Biochemist: The target is a carrier domain-containing protein from Candidatus Woesebacteria.

Target sequence: MDSPDKLNIIKVKKILAEHLGIEPDDIELNDSLTEDLHMKPSDIVDFTVGLSSKGIETDKIDLTSIETLGDLLESLGYDIEY

Starting minibinder: SPLSLEELEERFLERVAKKRGKEIAERIREIFEKIQTGDEESARDAASDILGINPKVVNPDEQFFNFLFYYFADDDEDLELAKEIIRAWRERR

Backbone model:
């Protein structure tokens, strides 16, 4: 059975892929949200608010420390293994 | 020497006015003015109307305004300016 963090990471990747209109397997932890995934800052805000609507706690997110998907996941409190 | 918080905010508003329109820029200016005078509850209400979000999703002081600044940053220069404003807010506290 996967760890709770691993399952949550998979869920977040699926939500992001749906938001972007791409496959989850096309997203890597080191992808830059803006440069690699081509998200505008407003897209990042919309995505983050969408996570909260799906029951994922976002109260600890600090947008100024987030460049990659991995950074966002760490900001959500998940343990990330590269 | 670095620009003051007020100078950074004015530059951000000028860019929003140019790209999104003077009306929305003035609404954001009113939010900054409410924060400056200590009317933070009114500032949050006004910002939540603009963003269309529930203020409880974010930290009232820092995360909420991070969301506001990022929402109106249309390019890399706007984003860098937004980051400078957020850092200046942190230093004032």

Structural biologist: All structures here are computed, and every effect on binding is an estimate that no experiment has tested.

Biochemist: The first round makes the replacements V57L/F67A in the binder. What do the old residues touch?

Structural biologist: V57 lies in a loop and F67 in helix 4, but the starting design has no reliable placement on the target, so neither has assignable partners. The variant ranks worse and is also unplaced. Losing the large aromatic ring may matter, though the replacements can't be separated. The starting design stays the parent, the design on which the next round builds.

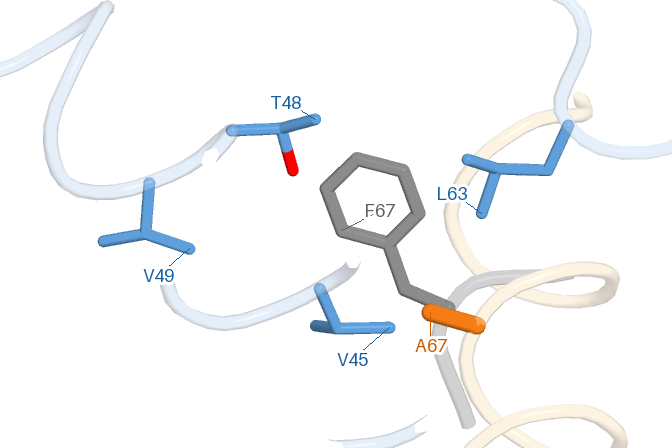
F67A, with the old side chain in gray, the new one in orange and target V45, T48, V49 and L63 in blue. Only one of the repeated predictions is pictured each time, with dashes for its possible hydrogen bonds; the text goes by what most predictions agree on, which may be fewer bonds.

Biochemist: What about N59Q, in the binder's loop?

Structural biologist: N59 has no established partner, and the ranking is about the same. Glutamine carries the same amide one carbon farther out, but the binder's position remains uncertain. The parent stays.

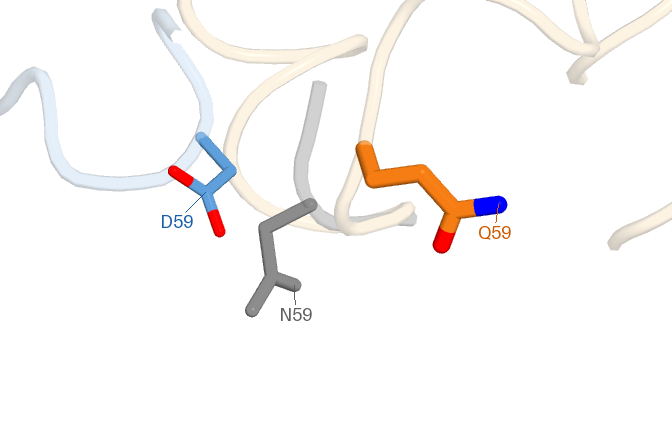
N59Q beside target D59.

Biochemist: And V57Q/F67Y, at the two positions from the first round?

Structural biologist: Again I can't name contacts for the old residues. The pair ranks level with the parent and isn't kept. This model does show contacts: binder Q57 rests against target S52, and Y67 against target V45, T48, V49 and L63. Tyrosine retains an aromatic ring, which plausibly suits that largely nonpolar patch.

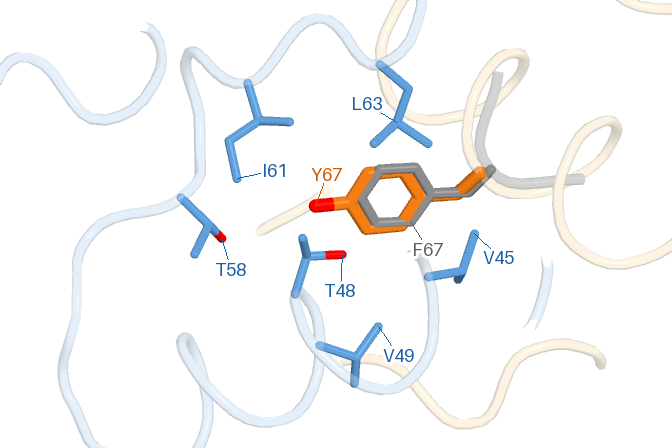
F67Y with target V45, T48, V49, T58, I61 and L63.

Biochemist: How does Y70M fare, farther along binder helix 4?

Structural biologist: What Y70 touches is unresolved. There is no appreciable predicted gain or loss, and still no dependable complex. Methionine is fairly large and hydrophobic, so it may stand in for the ring, but we keep the tyrosine.

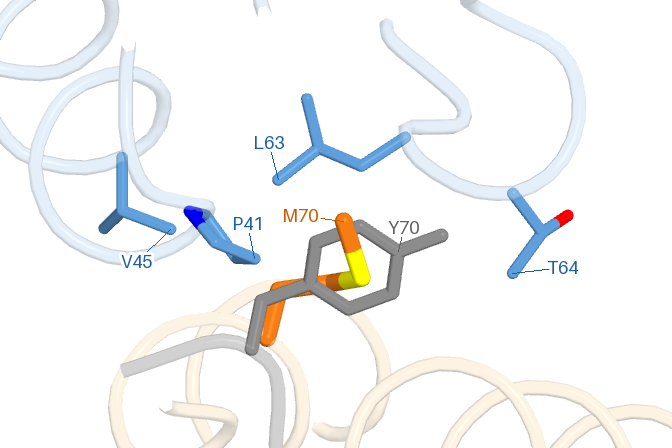
Y70M near target P41, V45, L63 and T64.

Biochemist: Q63A trims a polar side chain in the same helix to a methyl group. What happens?

Structural biologist: Binder Q63 has no trustworthy contacts, and the ranking hardly moves. The alanine variant is unplaced too, which suggests the glutamine's amide contributes little in this parent. Q63 remains.

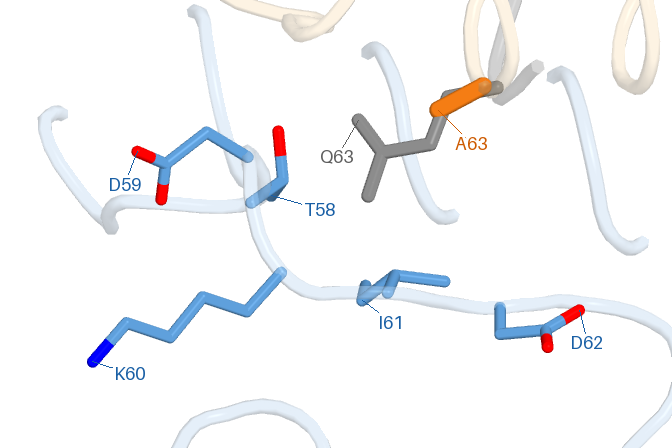
Q63A alongside the target stretch from T58 to D62.

Biochemist: Does a positive charge in the binder's loop, V57K, change anything?

Structural biologist: The valine's partners are unknown, and lysine ranks about equally. The target is rich in acidic residues, but this added charge doesn't settle the binder anywhere, and it isn't adopted.

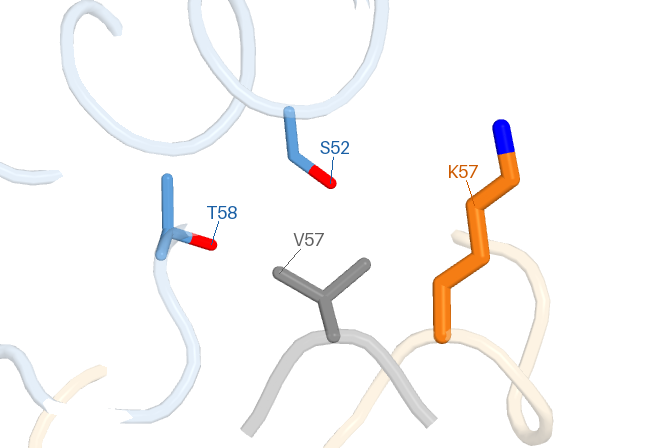
V57K near target S52 and T58.

Biochemist: What does Y71V do in binder helix 4?

Structural biologist: Y71 also lacks defined contacts. Swapping its ring for a small branched side chain leaves the ranking essentially unchanged. With neither version reliably docked, that says little about what the position needs. The parent is the same.

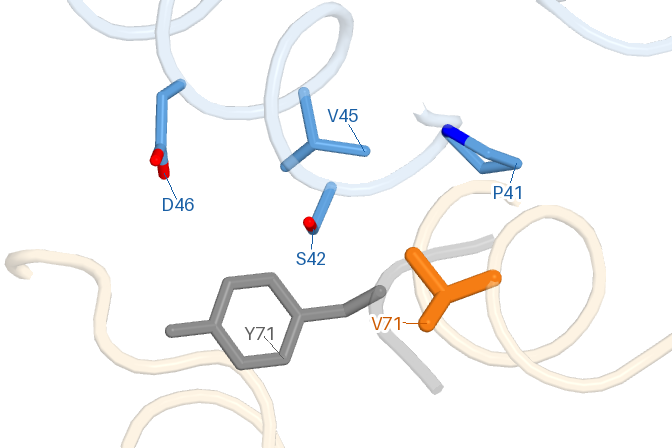
Y71V with target P41, S42, V45 and D46.

Biochemist: Suppose two binder side chains shrink together, V57A/Q63S?

Structural biologist: Neither old residue can be tied to the target, and the result is roughly a draw. The placement stays unresolved, so I see no evidence that freeing space or offering a short hydroxyl helps. Both replacements are dropped.

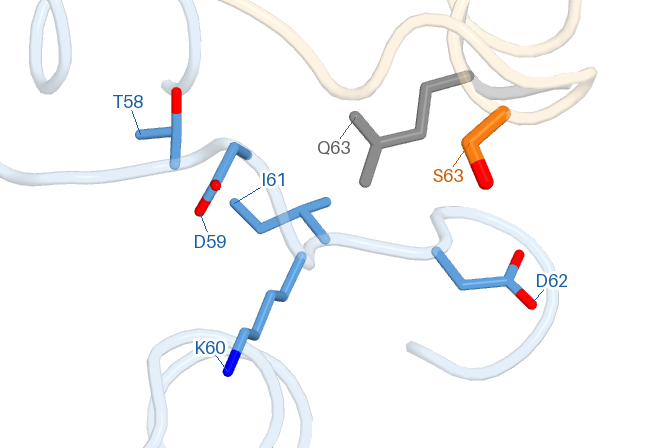
Q63S beside target residues T58 through D62.

Biochemist: Back at binder position 70, what about Y70K?

Structural biologist: The tyrosine's neighbors are still uncertain. This one is a predicted loss, with no credible docking to explain it. Since methionine is tolerated and lysine ranks lower, I infer that the position prefers a hydrophobic side chain to a positive charge. Y70 stays.

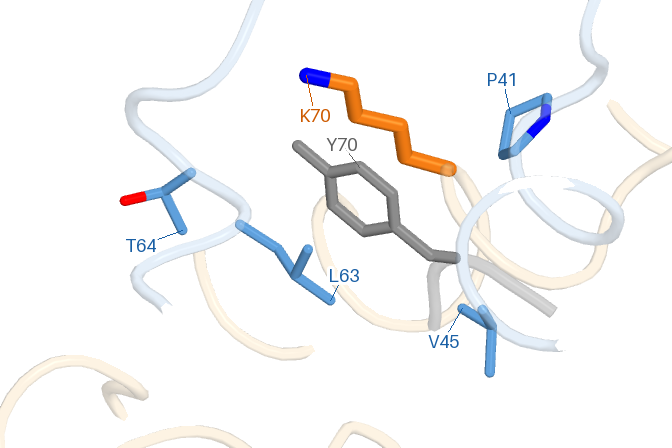
Y70K near target P41, V45, L63 and T64.

Biochemist: Next is F67A/A73P, in binder helix 4 and the loop after it.

Structural biologist: Neither F67 nor A73 has known partners. The variant ranks lower and is set aside, its position on the target undetermined. Proline restricts the backbone and could contribute, but both pairs containing F67A rank worse, which casts suspicion on losing the ring.

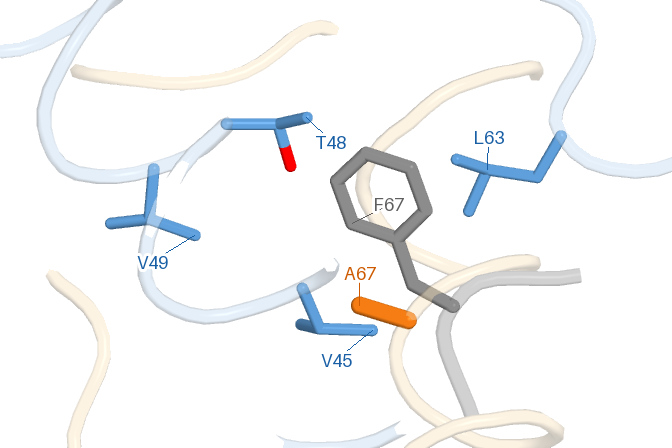
F67A with target V45, T48, V49 and L63.

Biochemist: And F67Q on its own?

Structural biologist: Binder F67 is still without assigned contacts. Glutamine ranks worse, so the phenylalanine is retained. There is no reliable complex, but this time the loss belongs to one position. Together with the tolerated tyrosine pair, it suggests a need for a large aromatic side chain.

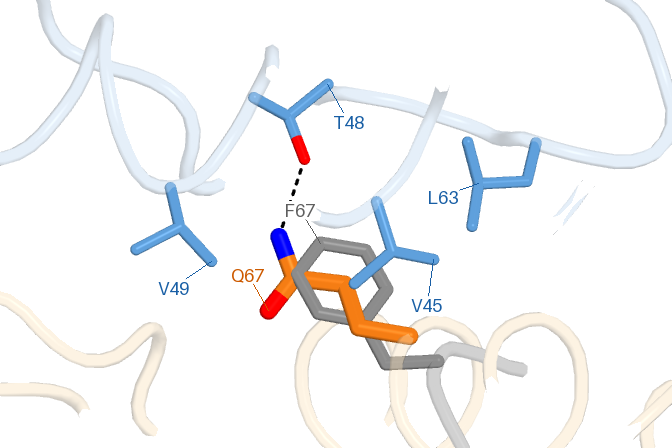
F67Q facing target V45, T48, V49 and L63.

Biochemist: What comes of Q63R/A82V, in binder helices 4 and 5?

Structural biologist: Neither old residue has identifiable partners. The pair ranks far better and becomes the parent. The binder now has a defined position, with R63 hydrogen-bonding to the backbone of target D59 and K60 and lying against target D62. Arginine is long and has several hydrogen-bond donors, which would suit the backbone carbonyls of an acidic loop and may explain why alanine and serine offer no gain. V82 makes no consistent target contact, though it could help the binder's own packing. Neither replacement appears alone, so the credit stays with the pair.

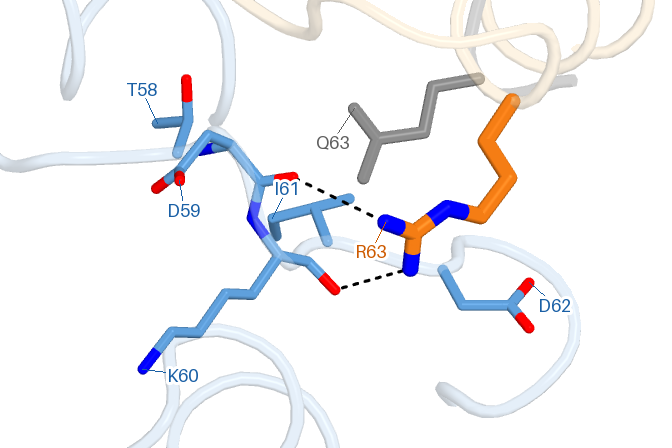
Q63R at the target loop formed by T58, D59, K60, I61 and D62.

Biochemist: On this new parent, how does the binder loop take N59Q/P60S?

Structural biologist: Binder N59 hydrogen-bonds to the backbone of target D59 and I61, and binder P60 rests on target D59. The ranking is about even, so the parent stands. Q59 packs against target D59 and hydrogen-bonds with it, including backbone to backbone, while S60 has no lasting contact. Binder V58 loses its backbone bonds to target T58 and D59, and binder V57 gains one to D59. The loop seems to trade one set of bonds for a comparable one.

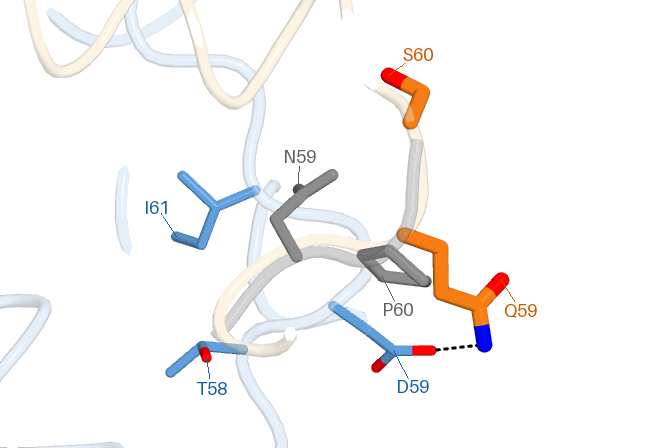
N59Q/P60S with target T58, D59 and I61.

Biochemist: Then V57I/L79Y, enlarging one residue in the binder's loop and one in helix 5?

Structural biologist: In the parent, the backbone of V57 hydrogen-bonds to target S52, and L79 packs against target P41. This is a large predicted loss, and both are discarded. I57 now leans on S52 and makes its backbone bond to target T58 instead, while Y79 still meets P41. Extra bulk might shift the fit at either site, but these contacts don't account for so large a drop or show which replacement causes it.

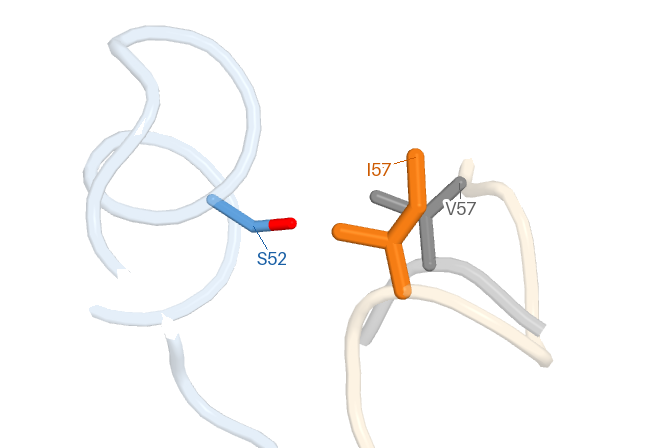
V57I next to target S52.

Biochemist: What does N59Q do by itself in the current parent?

Structural biologist: Binder N59 starts with those bonds to the backbone of target D59 and I61. The variant ranks lower, so asparagine stays. Q59 bonds to the backbone of target T58 instead and packs on target D59, and binder V58 loses its backbone pairing with D59. The longer side chain probably disturbs the alignment of the two loops. That cost depends on context, since it doesn't show in the unplaced starting design or alongside P60S, where other backbone bonds form.

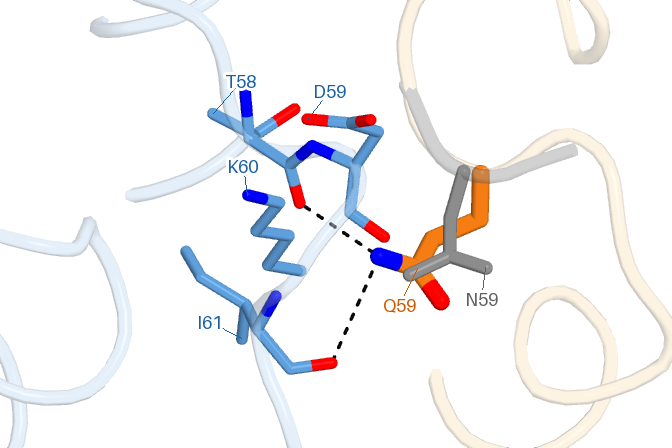
N59Q with target T58, D59, K60 and I61.

Biochemist: And the same lengthening in binder helix 4, N66Q?

Structural biologist: N66 only grazes target D62, L63 and T64. With glutamine the design ranks far higher, and the replacement is kept. Q66 hydrogen-bonds to target D62 and the backbone of L63, and also packs against L63. The extra carbon apparently brings the amide within reach of partners that asparagine falls short of. Binder N59 gives up its bond to the backbone of target D59, a cost the new contacts seem to outweigh.

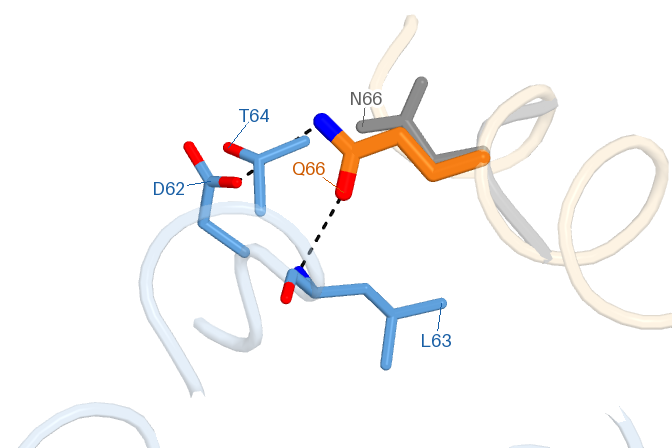
N66Q with target D62, L63 and T64.

Biochemist: Which design is best overall?

Structural biologist: The one carrying Q63R/N66Q/A82V. It ranks far better than the start, and its interface is predicted with confidence.

Final sequence: SPLSLEELEERFLERVAKKRGKEIAERIREIFEKIQTGDEESARDAASDILGINPKVVNPDERFFQFLFYYFADDDEDLELVKEIIRAWRERR

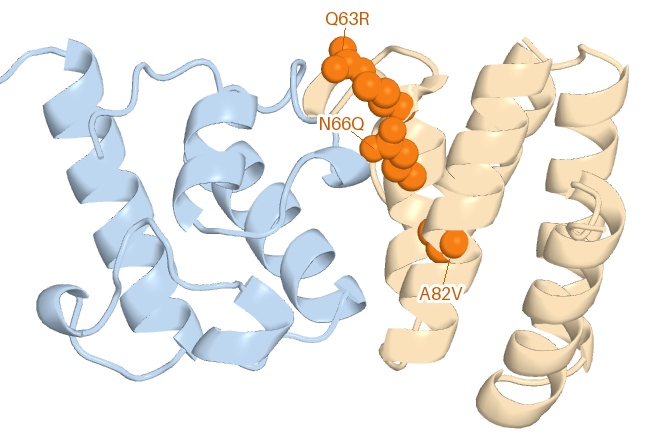
The final complex, with the target in pale blue, the binder in pale orange and the side chains that differ from the start as orange spheres.

Biochemist: So what does this target want from a binder?

Structural biologist: The predictions favor a hydrophobic core with hydrogen bonds alongside it. At the center, binder F67 packs against target V45, T48, V49, I61 and L63, and an aromatic ring looks preferable there. Binder Y70 covers target P41 and L63 and bonds to the backbone of S42 and L63, so a large, uncharged side chain seems fitting. Around them, binder Y71 meets target V45, I53 meets V49, A73 and L79 meet P41, and I86 meets T64.

Along the target's D59 to T64 stretch, the models favor long polar side chains from the binder's helices. R63, gained together with V82, reaches the backbone of target K60, and Q66 engages target D62 and L63. Binder R90, never varied, forms a salt bridge with target D62 and a hydrogen bond to T64. The binder's loop appears well served by the shorter N59, which bonds to the backbone of target I61, while V58 bonds through its backbone to target T58 and D59.

The predictions argue against a small or polar replacement for the ring at binder 67, lysine at 70, the V57I/L79Y combination, and glutamine alone at 59 once the loops are paired.